The target is ribose 5-phosphate isomerase B.

Target sequence: MWRQLVIGSDHAGYALKEAVKSVQREMGISALDVGTFNADSVDYPDYACFVAEKVSSGEYEAGILLCGSGVGMSIVANKFPGVRAALCLDEYTAEMSRRHNDANILILAGRQTEAVAMEKIVRTWLVTEFDGGRHGRRLGKIREIEAKQMRGTRTCQN

Starting binder sequence: GEEYSYKLDVIFESPGNAMFLVSAKSKKTGVETHLVLQKKGDTVAFQYEDEIYSAPLSEAEDLIEKLREISELVYRMAKILYRRIQ

All structures and binding effects here are computed, not measured, and may be mistaken.

## Positions 14 and 40

What happens when the binder's Ser14 goes to Lys and Lys40 to Gln? Computed binding stays level. Lys14 forms new salt bridges with the target's Asp43 and Asp46, while Gln40 gives up one with the target's Asp40. These effects may cancel, and neither substitution is kept.

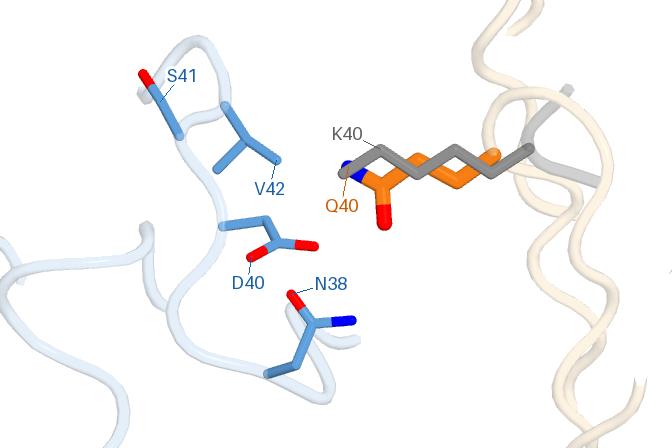
Lys40 to Gln beside target Asn38, Asp40, Ser41 and Val42, with the old side chain gray, the new orange and the target's residues blue. In every panel, a dashed line is a polar contact in that particular model; the text follows the consensus of the predictions, so the two can differ.

## Positions 7 and 9

How does the binder fare with Lys7 to His and Asp9 to Glu? It is predicted to bind better. Lys7 paired with the target's Glu59 but lay near its like-charged Lys54; His7 makes no lasting contact. Glu9 keeps the salt bridge to Lys54, and binder Asn17 gains a hydrogen bond to target Tyr47. Either substitution could be responsible, and both enter the parent sequence.

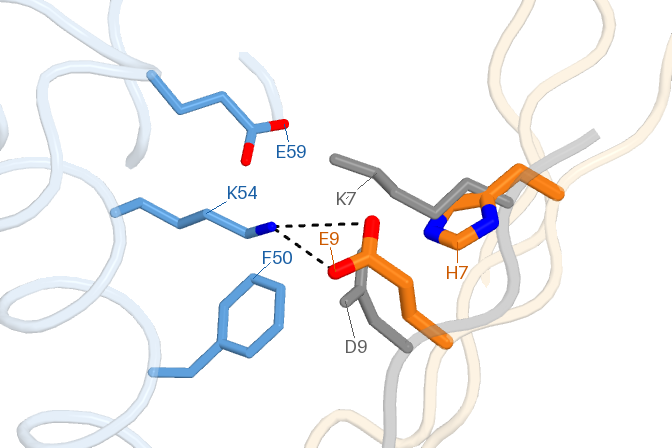
Asp9 to Glu and Lys7 to His, with target Phe50, Lys54 and Glu59.

## Positions 21 and 40

What follows from Leu21 to Trp together with Lys40 to Phe? A large predicted loss, with no reliable placement of the binder. Leu21 rested against the target's Leu32, and Lys40 hydrogen-bonded to the backbone of its Ser41. Trp may be too bulky, and Phe cannot make that bond, but their effects cannot be separated here.

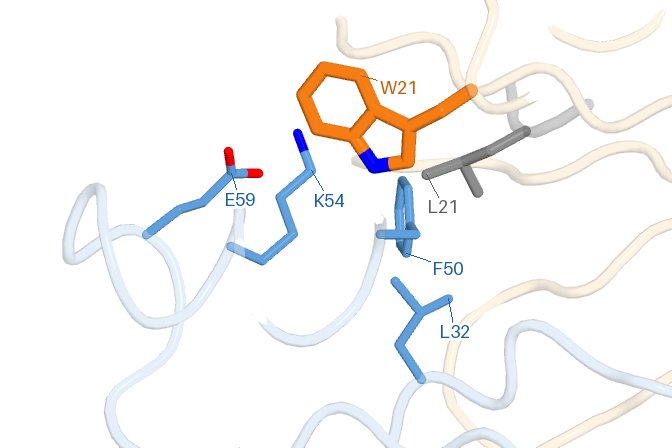
Leu21 to Trp, with target Leu32, Phe50, Lys54 and Glu59.

## Position 71

Does Ser71 to Gly, in a binder loop, matter? Computed binding goes up, and Gly71 is carried forward. Neither residue holds a contact with the target, and binder Met19 even loses its packing against target Val34 and Gly35. The contacts do not explain this result.

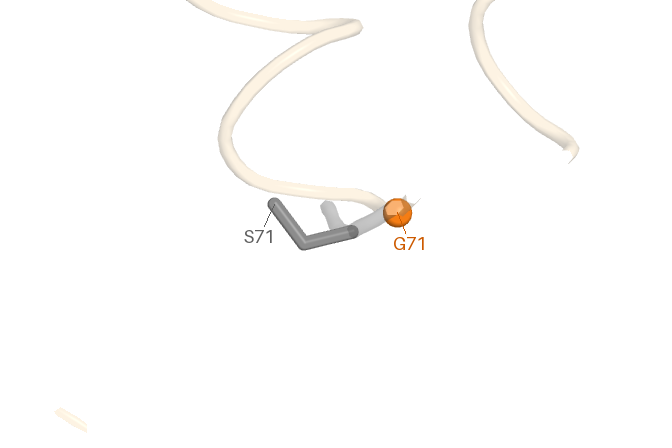
Ser71 to Gly, with no target residue near enough to draw.

## Position 9

What does Glu9 to Leu do in the binder's first strand? The variant is far inferior by the score, and its docking is uncertain. Leu cannot reproduce Glu's salt bridge with the target's Lys54, which probably matters more than relieving repulsion from the nearby Glu59.

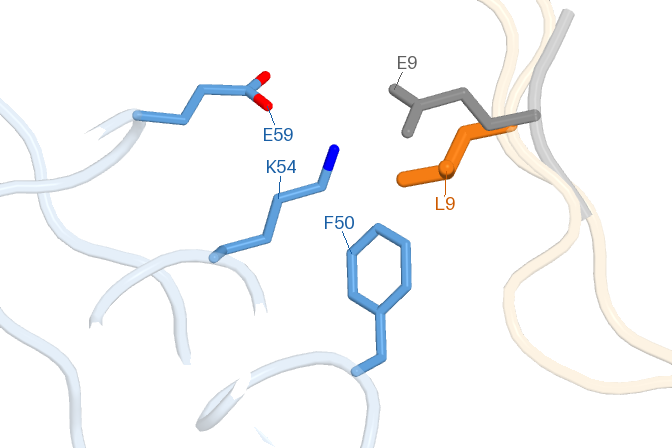
Glu9 to Leu, overlaid on the parent's pose, with target Phe50, Lys54 and Glu59.

## Position 40

What about Lys40 to Gln alone? This is a predicted gain, and it joins the parent sequence. Gln40 trades Lys's contacts with target Ser41 and Val42 for a hydrogen bond to target Asn38, while binder Gln38 gains one to the backbone of target Phe37. A neutral amide seems to suit this loop, although the earlier pairing with Lys14, in a different parent, showed no benefit.

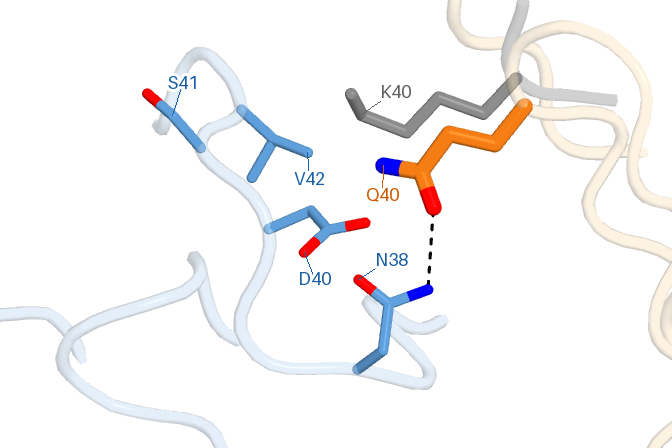
Lys40 to Gln, with target Asn38, Asp40, Ser41 and Val42.

## Position 14

How does Ser14 to Arg affect the binder? It is predicted to bind about as well, so Ser stays. Ser only grazed the target's Asp46, whereas Arg lies against it and forms a salt bridge. Meanwhile, binder Gln47 loses its hydrogen bond to the backbone of target Asp33, possibly offsetting the new pairing.

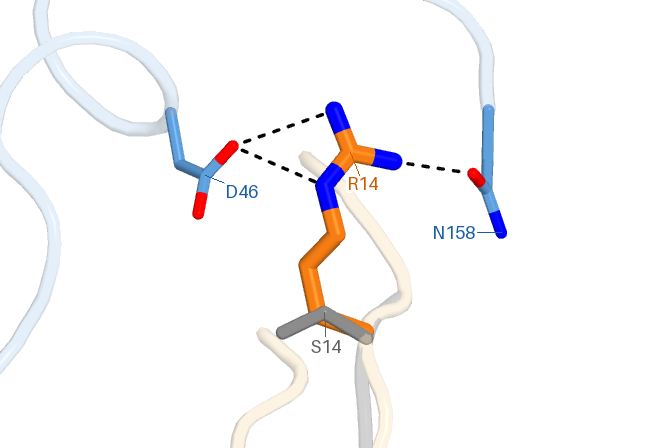
Ser14 to Arg, with target Asp46 and Asn158.

## Position 47

What comes of shortening the binder's Gln47 to Asn? The score shows little change, and Gln is retained. Gln hydrogen-bonded to the target's Lys21 and Asp33 and leaned on its Phe37; Asn keeps only the Phe37 contact. Those hydrogen bonds therefore appear dispensable when a neutral amide remains.

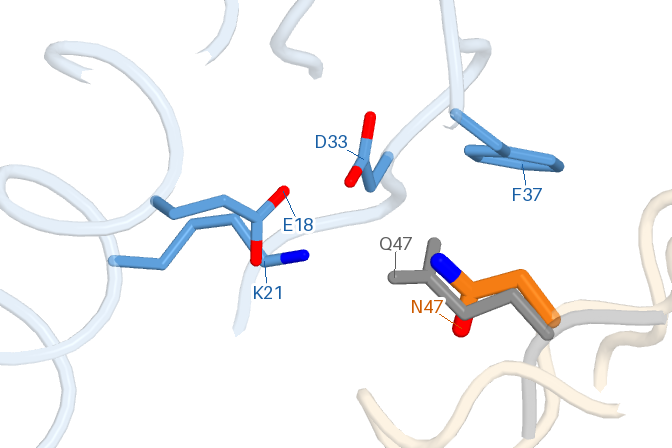
Gln47 to Asn, with target Glu18, Lys21, Asp33 and Phe37.

## Position 21

How does Leu21 to Tyr turn out in the binder's second strand? Computed binding goes down sharply, and no dependable binding arrangement emerges. Leu made a nonpolar contact with the target's Leu32, and a longer, rigid ring tipped with a hydroxyl may not fit that space.

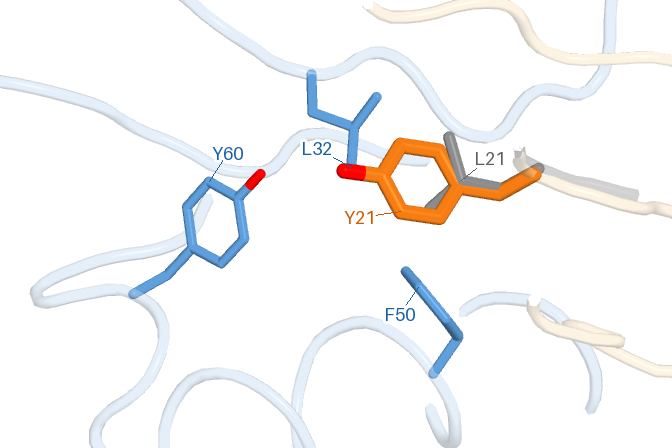
Leu21 to Tyr, with target Leu32, Phe50 and Tyr60.

## Position 9

What if the binder's Glu9 goes back to Asp? The variant is predicted to bind much worse. Asp still pairs with the target's Lys54 and also touches its Phe50, but the hydrogen bond from binder Asn17 to target Tyr47 disappears. Charge alone is apparently insufficient: Glu's extra carbon may let the binder sit more favorably.

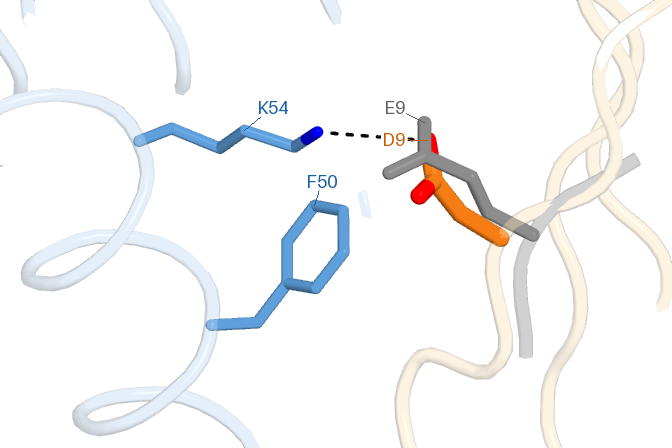
Glu9 to Asp, with target Phe50 and Lys54.

## Position 11

What is the effect of Ile11 to Lys in the binder? The predicted loss is large, and the binder's position becomes uncertain. Ile nestled against the target's Val34 and Phe50. Lys would bring a charge onto this nonpolar patch, where shedding its surrounding water is likely costly.

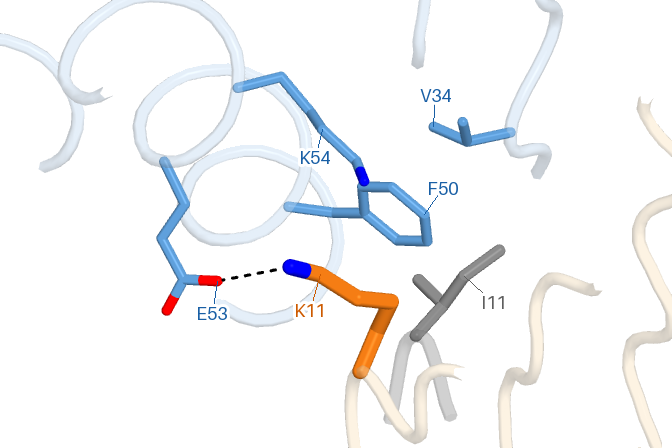
Ile11 to Lys, with target Val34, Phe50, Glu53 and Lys54.

## Positions 45 and 47

How do Ala45 to Phe and Gln47 to Ile work together in the binder's fourth strand? By the score, the pair is greatly inferior, and the modelled complex is unreliable. Ala only brushed the target's Phe37, so a ring might crowd it, while Ile removes Gln's polar group beside target Lys21 and Asp33. Either or both could account for the drop.

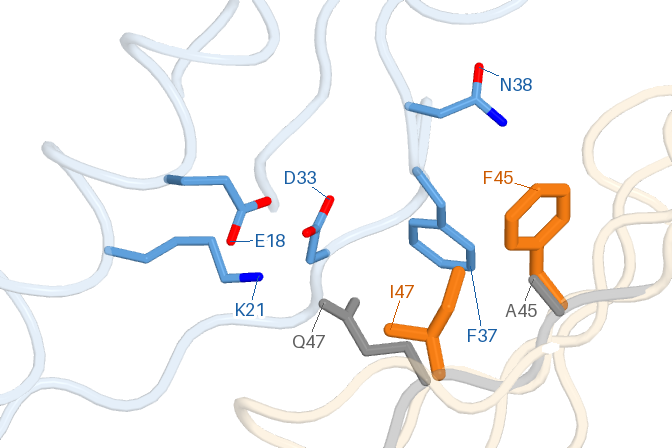
Gln47 to Ile and Ala45 to Phe, overlaid on the parent's pose, with target Glu18, Lys21, Asp33, Phe37 and Asn38.

## Position 47

And the binder's Gln47 to Asp? Computed binding goes down steeply, leaving no trustworthy docking. The similarly sized Asn was tolerated, so charge is the likelier cause than length. Gln bonded to the target's Asp33, which would repel a carboxylate despite the neighboring Lys21.

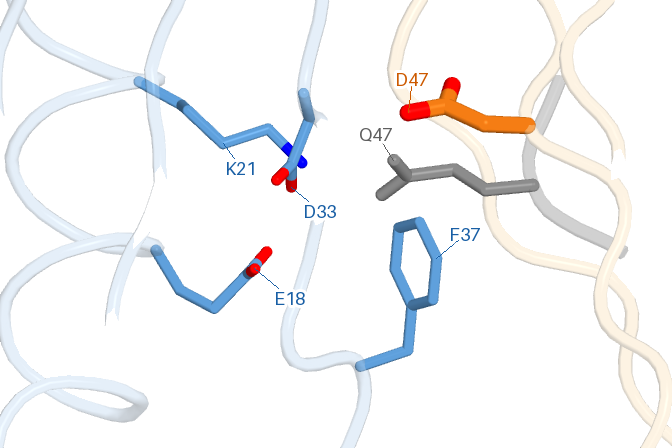
Gln47 to Asp, with target Glu18, Lys21, Asp33 and Phe37.

## Position 21

Where does Leu21 to Phe leave the binder? It is predicted to bind far worse. Phe fails to maintain Leu's contact with target Leu32, and binder Asp50 stops packing against target Lys21. Since Phe lacks Tyr's hydroxyl and also fares poorly, the ring's size or shape is the probable obstacle.

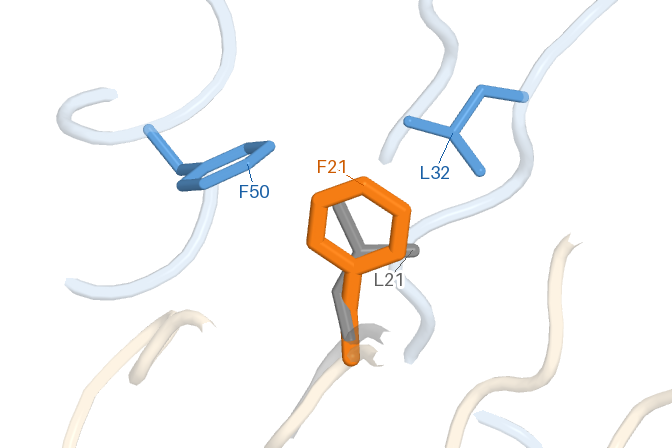
Leu21 to Phe, with target Leu32 and Phe50.

## Position 40

What results from Gln40 to Arg in the binder's third strand? A large predicted loss. Arg hydrogen-bonds to the backbone of target Asp40 and Ser41, but the bond to target Asn38 is gone, as is binder Gln38's bond to the target's Phe37 backbone. Like Lys, this long, positive side chain seems to favor a less useful set of contacts.

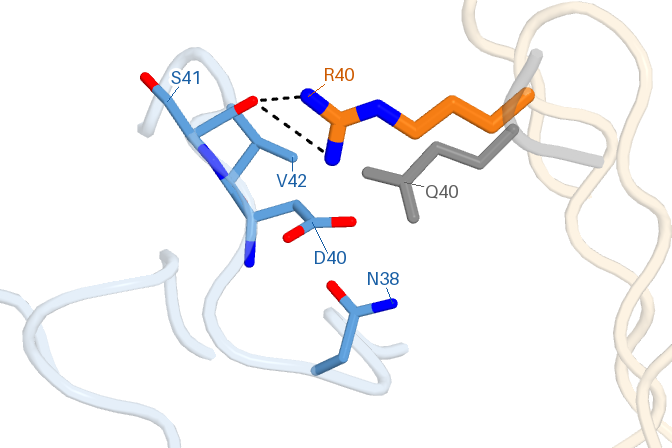
Gln40 to Arg, with target Asn38, Asp40, Ser41 and Val42.

## What the target wants

The best design carries Lys7 to His, Asp9 to Glu, Lys40 to Gln and Ser71 to Gly, and is predicted to bind far better than the start, with a confidently modelled interface.

Final sequence: GEEYSYHLEVIFESPGNAMFLVSAKSKKTGVETHLVLQKQGDTVAFQYEDEIYSAPLSEAEDLIEKLREIGELVYRMAKILYRRIQ

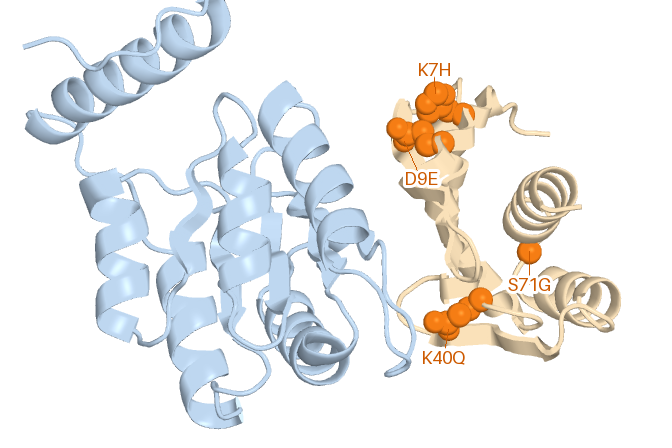
The whole final complex, with the target pale blue, the binder pale orange and the substituted side chains as orange spheres.

The predictions favor branched, nonpolar binder residues on the target's hydrophobic surface: Ile11 against Val34 and Phe50, and Leu21 against Leu32. Around these, they favor Glu9 facing target Lys54, Gln40 facing target Asn38, and a neutral amide at 47. Gly71 helps for unexplained reasons, while a salt bridge from position 14 brings no clear benefit.

Other modelled contacts were never varied directly. Binder Met19, Val36, Gln38 and Ile52 surround the target's Phe37, binder Phe12 and Asn17 meet its Tyr47, and binder Asp50 pairs with its Lys21 and Arg25.

The predictions argue against aromatic rings at binder position 21, Lys at 11, Leu or Asp at 9, Asp at 47, and long, positive side chains at 40.